# Side-chain swaps in a minibinder against the tail terminator

Target, the tail terminator: MQIPTDITPRPDIEDILCDLLEQKVTQIVPMPKVVTELPADYEQYLEQTPFLTVRKTTGAGAVEAQVDVSFIEITVIYRSRREAWQLLNYLTAWLTSLDGAADLGPARLVSIEEVRSPVMPQWLNPEHRRVQADFRVEIRRPR

Starting binder: GEEAAVRRFRRMSREEKIAYIERQVEDDLDAIEYLYEAAAGGSRRNLRIAQAEERAFLRFLAALLRAL

Co-folded model of the target and the binder:
Amino acid sequence: MQIPTDITPRPDIEDILCDLLEQKVTQIVPMPKVVTELPADYEQYLEQTPFLTVRKTTGAGAVEAQVDVSFIEITVIYRSRREAWQLLNYLTAWLTSLDGAADLGPARLVSIEEVRSPVMPQWLNPEHRRVQADFRVEIRRPR
Amino acid sequence: GEEAAVRRFRRMSREEKIAYIERQVEDDLDAIEYLYEAAAGGSRRNLRIAQAEERAFLRFLAALLRAL
Repeated sequence: MQIPTDITPRPDIEDILCDLLEQKVTQIVPMPKVVTELPADYEQYLEQTPFLTVRKTTGAGAVEAQVDVSFIEITVIYRSRREAWQLLNYLTAWLTSLDGAADLGPARLVSIEEVRSPVMPQWLNPEHRRVQADFRVEIRRPR
Repeated sequence: GEEAAVRRFRRMSREEKIAYIERQVEDDLDAIEYLYEAAAGGSRRNLRIAQAEERAFLRFLAALLRAL
């Protein structure tokens, strides 16, 4: 399939956040794997490394012509629920400390705010070592 | 989710059910303990998370007991 390139799509917030998180997690041992979809064989690696998933849940409408608001779900999956929470809390503190000066490549970060997580016990399934935080992310598109 | 886990639990043998509950209790209590420790400095966020995890854990245990 061939698609013209004369129109620029919106920045892919999932890819942007994955790139940002991939740089940050190089400081963590074992180094988490950052993905937008879990690979089919992820379970064989959970004893060795955490998985960090990034998923856009709702596309909020543009606040202004060049500002996009997205709601993002970040999930940690690991062998230990305690260690999964430790990692997620660390990353949440870091993400919410980022300021409007952060360079995201194709976009400029305006803000990241943690939103109140729904009380959902979905992580009580066989993959109960899964913990989640939700964020409202504001980015500015390039001109 | 919870329904799928309960359905799987019903199909377990008695010994499998006991091991499953023991694993859930151990892992969940360890996480809840960490979250309350993290909240001890006055973090309302961490306290809210600890309480939510505790309620979700207890609700899940109740669902398993009803499925015995």

All structures and outcomes below were predicted by computation, not measured in an assay.

## Asp27 to Asn

The first candidate changed Asp27 to Asn in helix 2 of the starting binder, which served as the template (the best design so far). Asp27 had hydrogen-bonded to the backbone of target Arg81. After the swap, the binder was predicted to hold on about as tightly as the template, which was kept. Asn27 preserved the hydrogen bond and lay against target Arg129, while binder Asp28 gained a salt bridge to target Arg81. A neutral amide apparently served this backbone contact as well as a carboxylate.

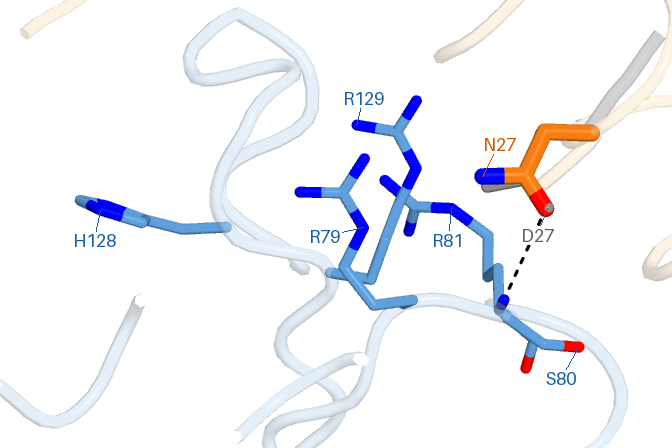
Asp27 to Asn, with the old side chain gray, the new one orange, and target residues including Arg81 and Arg129 blue. Only one of the repeated predictions is pictured each time, with dashes for its possible hydrogen bonds; some don't hold up in repeat predictions, and the text doesn't count them.

## Glu53 to Lys

Binder Glu53, in helix 3, formed a salt bridge with target Arg81 and rested against target Trp85. With Lys in its place, predicted binding was weaker than for the template. The candidate could not be placed reliably on the target, but losing the acidic partner of Arg81 was a plausible cause.

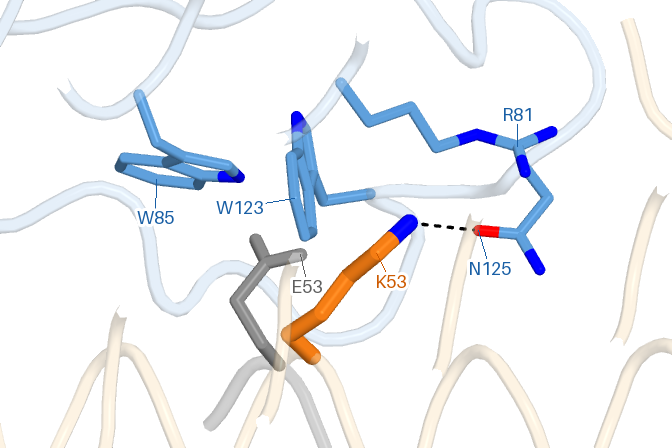
Glu53 to Lys, beside target Arg81, Trp85 and Trp123.

## Asp30 to Tyr

In helix 2, binder Asp30 lay against target Arg82 and paired with its charge. Changing it to Tyr was expected to make binding far poorer. No dependable bound structure emerged. The swap removed a negative charge beside an arginine and added a bulky ring, and either could have been responsible.

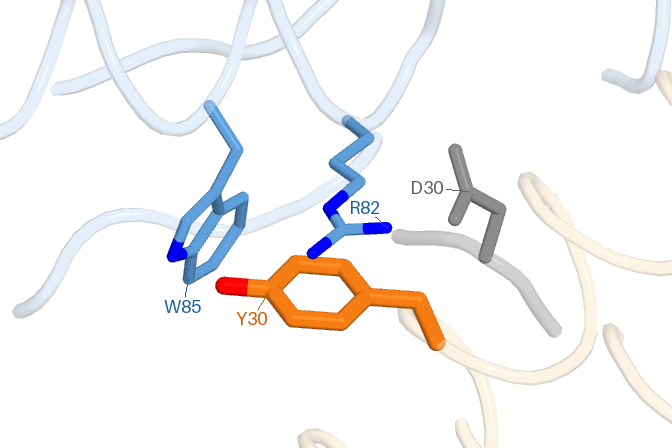
Asp30 to Tyr, with target Arg82 and Trp85.

## Tyr34 to Ala, Arg48 to Glu and Glu53 to Asp

This candidate combined Tyr34 to Ala in helix 2 with Arg48 to Glu and Glu53 to Asp in helix 3. Tyr34 had covered target Arg82, Trp85 and Gln86, Arg48 had sat near the like charge of target Arg116, and Glu53 had paired with target Arg81. After these swaps, the modelled binder held on far more loosely than the template, and its position was uncertain. Any relief of repulsion at position 48 was presumably outweighed by the missing ring, the shorter acid or both.

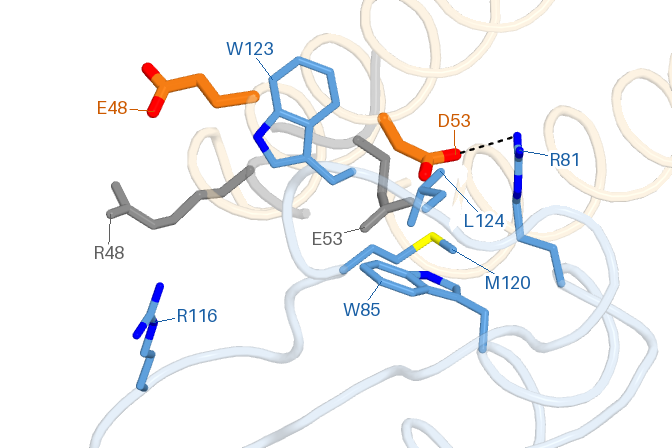
Glu53 to Asp and Arg48 to Glu, with target Arg81, Trp85 and Arg116.

## Tyr20 to Val, Asp30 to Gln and Glu53 to Ile

Binder Tyr20, which grazed target Leu124 from helix 2, became Val. Binder Asp30 and Glu53, the partners of target Arg82 and Arg81, became Gln and Ile. With all three in place, computed binding was far weaker than for the template. New contacts could not be assigned. Removing two salt bridges at once was a likely explanation, although the swaps were not tested separately.

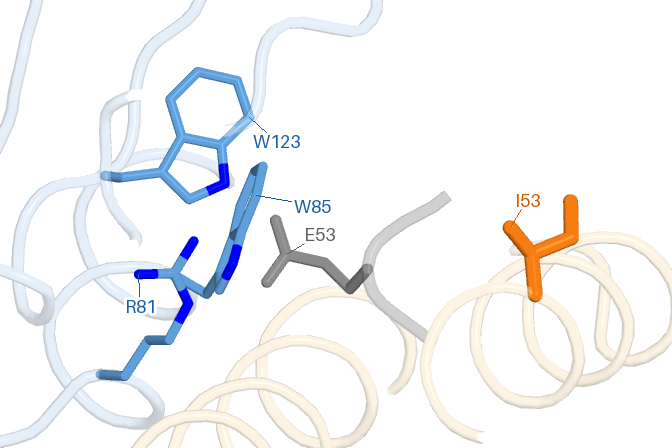
Glu53 to Ile, laid onto the template's pose near target Arg81, Trp85 and Trp123.

## Ala31 to Tyr

The methyl group of binder Ala31, in helix 2, nestled against target Arg81 and Arg82. Replacing this residue with Tyr was predicted to leave binding far poorer. The complex had no well-defined arrangement, and the simplest inference was that a ring could not fit where the helix ran so close to the target.

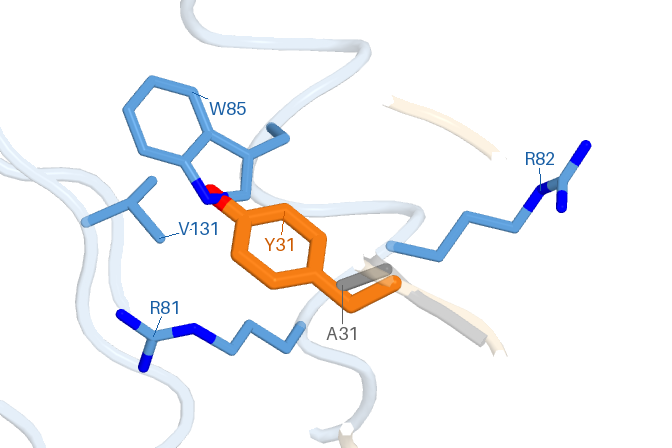
Ala31 to Tyr, laid onto the template's pose among target Arg81, Arg82, Trp85 and Val131.

## Tyr20 to Gln, Ala31 to Glu and Arg45 to Glu

Here binder Tyr20, at the fringe of target Leu124, became Gln, and binder Ala31, against target Arg81 and Arg82, became Glu. Arg45 in helix 3, which hydrogen-bonded to target Asn89 and formed a salt bridge with target Glu114, also became Glu. After the swaps, the binder's predicted hold was far looser than the template's, with no trustworthy placement. Glu45 may have repelled target Glu114, and Glu31 may have been too large despite the arginines nearby.

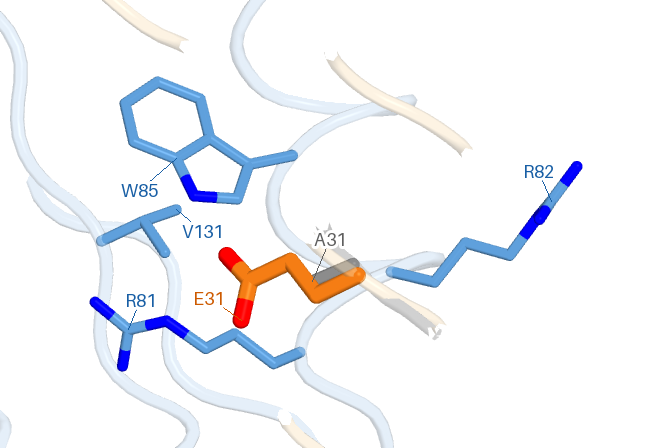
Ala31 to Glu, superimposed on the template's pose beside target Arg81, Arg82 and Trp85.

## Ala31 to Arg, Glu33 to Ala and Arg45 to Gln

Ala31 to Arg altered the binder's contact with target Arg81 and Arg82, Glu33 to Ala trimmed a helix 2 residue that brushed Arg82, and Arg45 to Gln replaced the partner of target Asn89 and Glu114. With these in place, modelled binding was far weaker than for the template. The bound geometry was unresolved. Crowding a third arginine against the target's pair could have contributed, as could losing the salt bridge to Glu114.

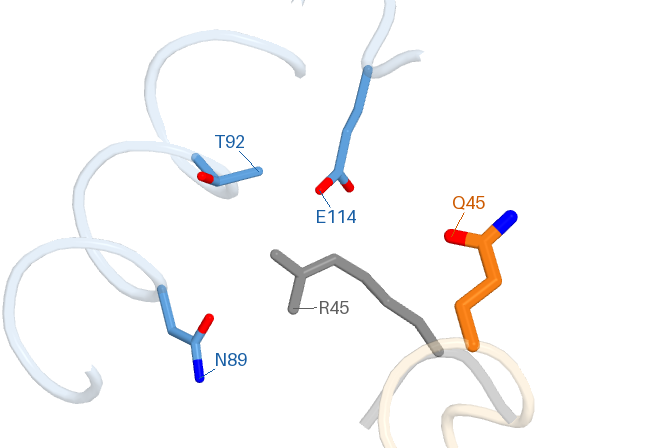
Arg45 to Gln, laid onto the template's pose near target Asn89, Thr92 and Glu114.

## Arg48 to Pro

Binder Arg48 held its positive charge close to target Arg116. Swapping it for Pro was expected to give far poorer binding than the template's. No reliable contacts could be read. Proline lacks the backbone NH that a helix needs, so it probably distorted helix 3, and the result said little about the value of removing the charge.

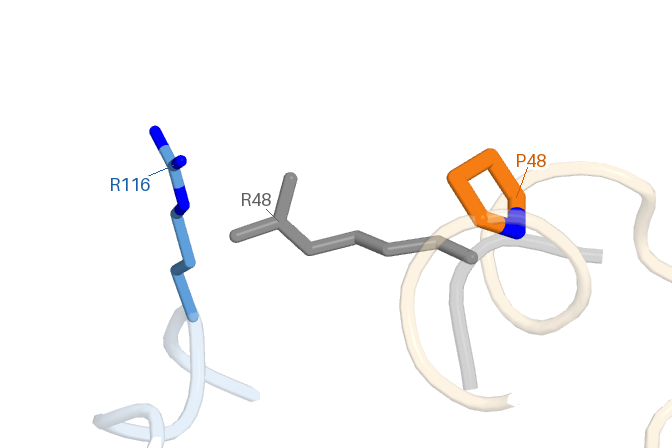
Arg48 to Pro, superimposed on the template's pose opposite target Arg116.

## Tyr34 to Gln

The ring of binder Tyr34 spanned target Arg82, Trp85 and Gln86. After its replacement by Gln, the binder was computed to hold on far more loosely than the template. Its position on the target was ill defined. A flexible amide presumably could not replace the broad, flat surface that the ring had offered to this target helix.

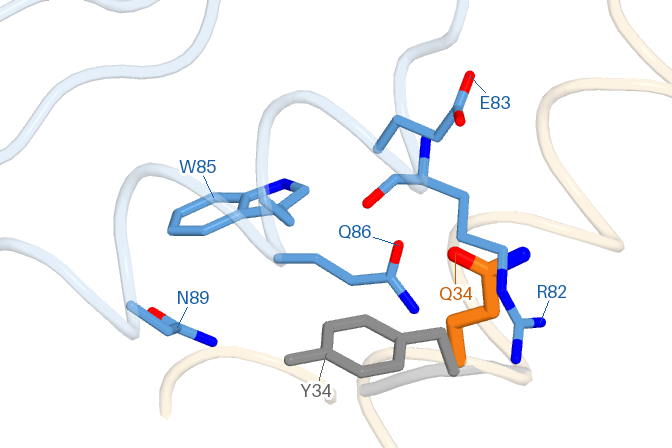
Tyr34 to Gln, laid onto the template's pose against target Arg82, Trp85 and Gln86.

## Gly1 to His, Ile18 to Arg and Ala31 to Tyr

Gly1, which skimmed target Asn125 from the binder's N-terminus, became His, and Ile18, a helix 2 residue without a steady target contact, became Arg. Binder Ala31, against target Arg81 and Arg82, became Tyr. With these swaps in place, predicted binding was far weaker than for the template, and no credible complex resulted. Tyr31 had been enough for a large loss on its own, and the other two swaps did not rescue it.

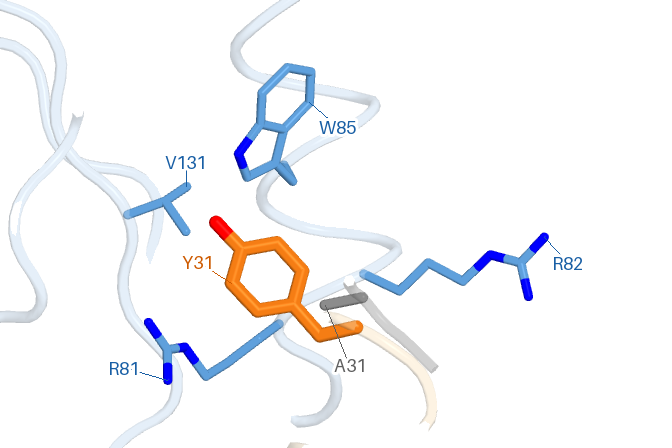
Ala31 to Tyr, with target Arg81, Arg82, Trp85 and Val131.

## Gln24 to Asn

Binder Gln24, in helix 2, leaned on target His128. Shortening it to Asn was predicted to make binding better. Asn24 instead lay against target Pro126 and hydrogen-bonded to target Arg129, suggesting that the shorter side chain was better placed to meet this loop. This candidate became the template.

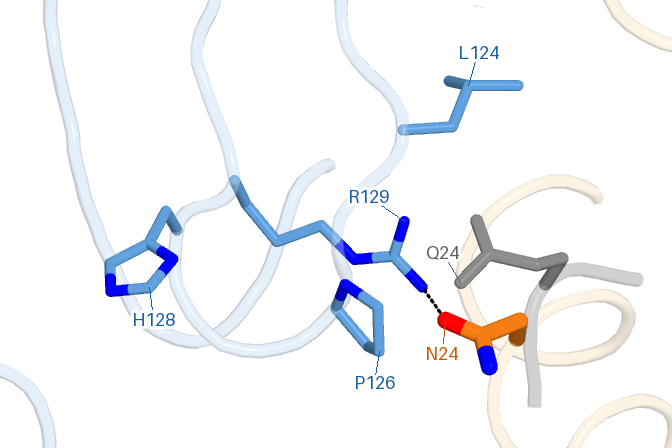
Gln24 to Asn, beside target Pro126, His128 and Arg129.

## Asn24 to Tyr, Ile49 to Phe and Ala56 to Gly

Binder Asn24, in contact with target Pro126 and Arg129, was changed to Tyr. In helix 3, Ile49, which rested on target Trp85, became Phe, and Ala56, with no consistent target contact, became Gly. After these swaps, the modelled binder held on far more tightly than the template.

Tyr24 lay across target Glu127 and Arg129, Phe49 kept the contact with Trp85, and Gly56 just reached target Trp123. The binder shifted, bringing its Glu2 onto target Pro126, its Ala5 onto Glu127 and its Tyr20 into a hydrogen bond with Glu127. Binder Asp27 lost its packing against Arg129, and binder Glu37 lost a salt bridge to target Arg82. The two rings may have buried more surface, and Gly56 may have made room for Trp123, but no single swap could be credited. All three were carried forward in the new template.

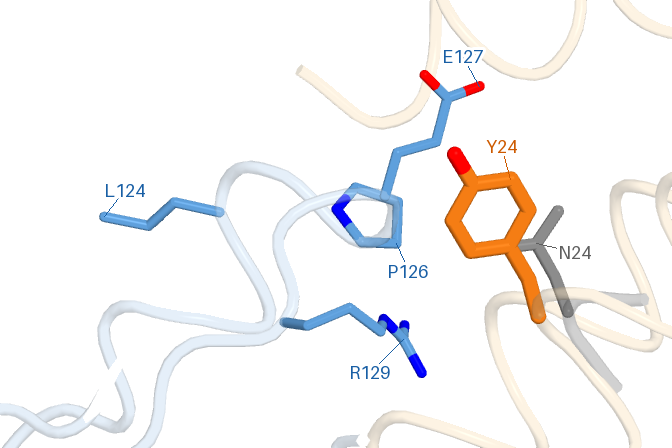
Asn24 to Tyr, beside target Pro126, Glu127 and Arg129.

## Glu53 to Tyr

In this template, binder Glu53 paired with target Arg81, touched target Trp85 and Trp123, and hydrogen-bonded to Trp123. With Tyr in its place, computed binding was far weaker. The candidate lacked a clear binding position. Despite the aromatic neighbours, a bulky neutral ring apparently could not stand in for the carboxylate and its polar contacts.

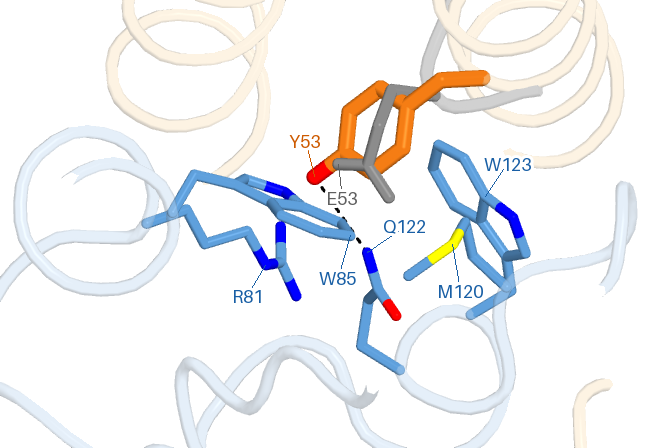
Glu53 to Tyr, among target Arg81, Trp85 and Trp123.

## Arg8 to Tyr, Asp28 to Thr and Ala52 to Leu

Binder Arg8, which formed a salt bridge from helix 1 to target Glu127, became Tyr. Asp28 in helix 2, which touched target Trp123 and paired with target Arg129, became Thr, and Ala52 in helix 3, which grazed target Met120 and Trp123, became Leu. Together these swaps were expected to make binding far poorer.

Neither Tyr8 nor Leu52 made a steady contact, and Thr28 only brushed target Arg81. The binder moved, and its Glu2, Ala5 and Tyr20 lost their recently gained contacts. Tyr20 now met target Pro126, and binder Asp30 gained a salt bridge and a backbone hydrogen bond with target Arg82. These gains probably could not offset the two salt bridges lost at the target loop.

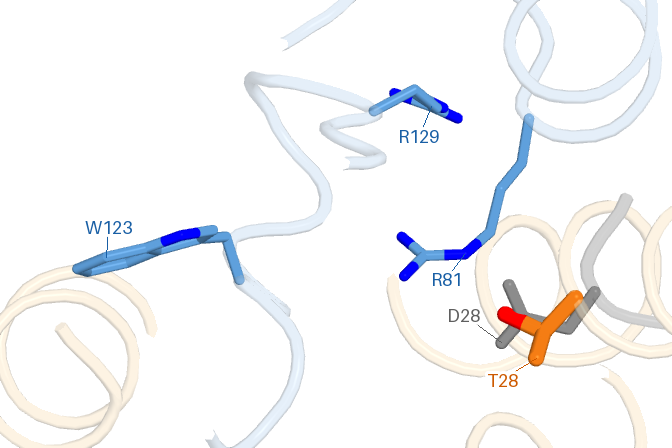
Asp28 to Thr, with target Arg81, Trp123 and Arg129.

## Glu2 to Tyr, Arg23 to Tyr and Phe49 to Val

Tyr replaced both binder Glu2, which lay on target Pro126 from helix 1, and binder Arg23, which hydrogen-bonded from helix 2 to the backbone of target Arg79. Binder Phe49, against target Trp85, became Val. After the swaps, the predicted hold was looser than the template's.

Tyr2 and Val49 kept the same partners, but Tyr23 scarcely reached Arg79. Binder Ala5 gained contact with Pro126, and binder Glu53 a hydrogen bond to Trp85. Hydrogen bonds from binder Asp27 to the target Arg82 backbone and from binder Asn46 to target Asn89 disappeared, as did packing between binder Arg45 and target Glu114. The lost hydrogen bonds or thinner coverage of Trp85 could have explained the decline.

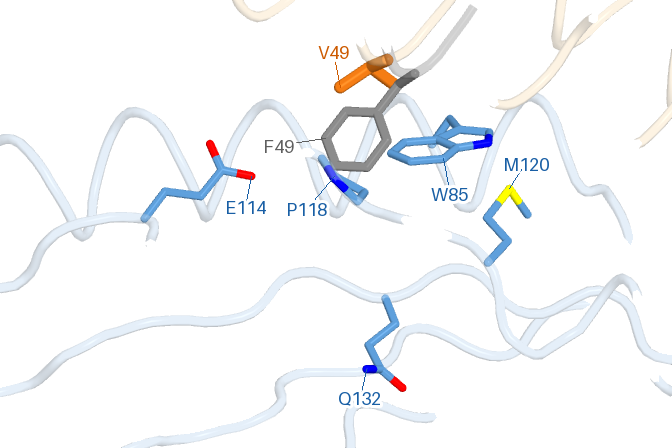
Phe49 to Val, near target Trp85, Glu114 and Met120.

## Arg8 to Glu, Tyr20 to Phe and Glu53 to His

Arg8 to Glu and Tyr20 to Phe changed the binder residues that made a salt bridge and a hydrogen bond to target Glu127, while Glu53 to His changed the partner of target Arg81, Trp85 and Trp123. With these in place, modelled binding was far weaker than for the template. The new contacts were uncertain, but each swap offered a possible cause: Glu8 brought a like charge toward Glu127, Phe20 lacked the bonding hydroxyl, and His53 lacked the negative charge.

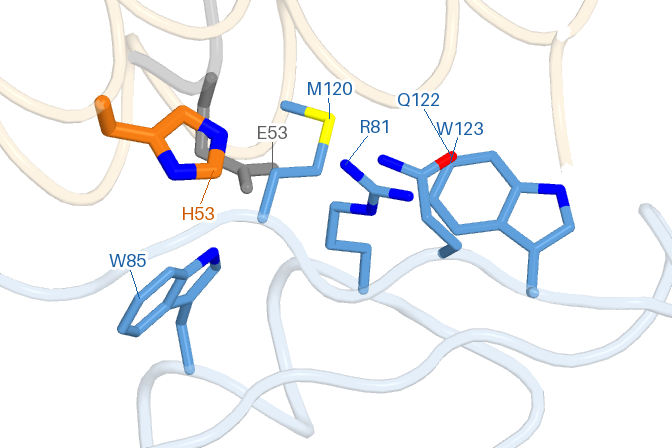
Glu53 to His, among target Arg81, Trp85 and Trp123.

## Tyr34 to Gln, alongside Tyr24, Phe49 and Gly56

Binder Tyr34 still covered target Arg82, Trp85 and Gln86, and in this template it also hydrogen-bonded to target Asn89. Changing it to Gln was predicted to make binding far poorer, and the binder could not be positioned with confidence. The same swap had thus been costly in two templates, suggesting that gains elsewhere had not made the ring dispensable.

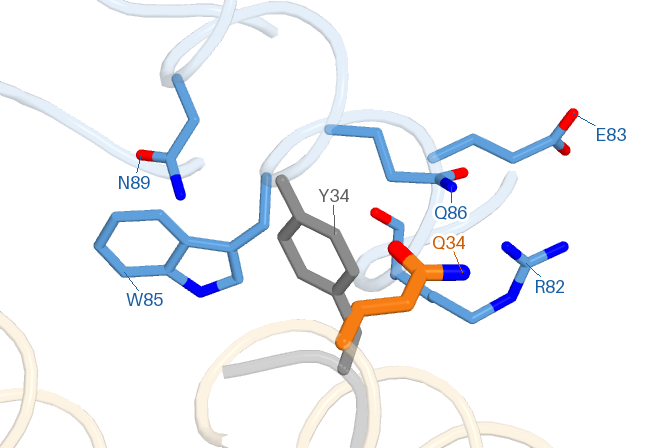
Tyr34 to Gln, superimposed on the template's pose against target Arg82, Trp85, Gln86 and Asn89.

## The resulting binder and what the predictions favored

The best design carried Gln24 to Tyr (by way of Asn), Ile49 to Phe and Ala56 to Gly. It was predicted to bind far better than the starting binder, with a confidently modelled interface.

Final binder: GEEAAVRRFRRMSREEKIAYIERYVEDDLDAIEYLYEAAAGGSRRNLRFAQAEERGFLRFLAALLRAL

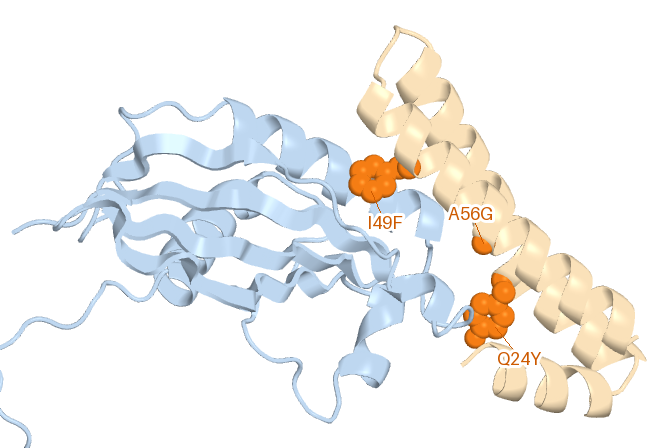
The final complex, with the target pale blue, the binder pale orange and the side chains that differ from the start as orange spheres.

The predictions favored a binder that covered the target helix bearing Arg81, Arg82 and Trp85. Single swaps gave the firmest evidence, supporting a small residue at binder position 31, Tyr at 34, and the acids Asp30 and Glu53 facing the two arginines. Binder Leu35 and Phe49 added hydrophobic cover for Trp85.

The predictions also favored engaging the target from Trp123 to Arg129. Binder position 24 could be tuned here: Asn helped alone, and Tyr did better still in company with Phe49 and Gly56. Combined swaps gave more tentative support to binder Arg8 and Tyr20 opposite target Glu127, binder Asp28 opposite target Arg129 and, elsewhere, binder Arg45 opposite target Glu114. Position 27 accepted either Asp or Asn in the starting binder.

The swaps predicted to be best avoided were those that put bulk at binder position 30 or 31, removed the ring at 34, replaced Glu53, stripped away several salt bridges at once or introduced proline into helix 3.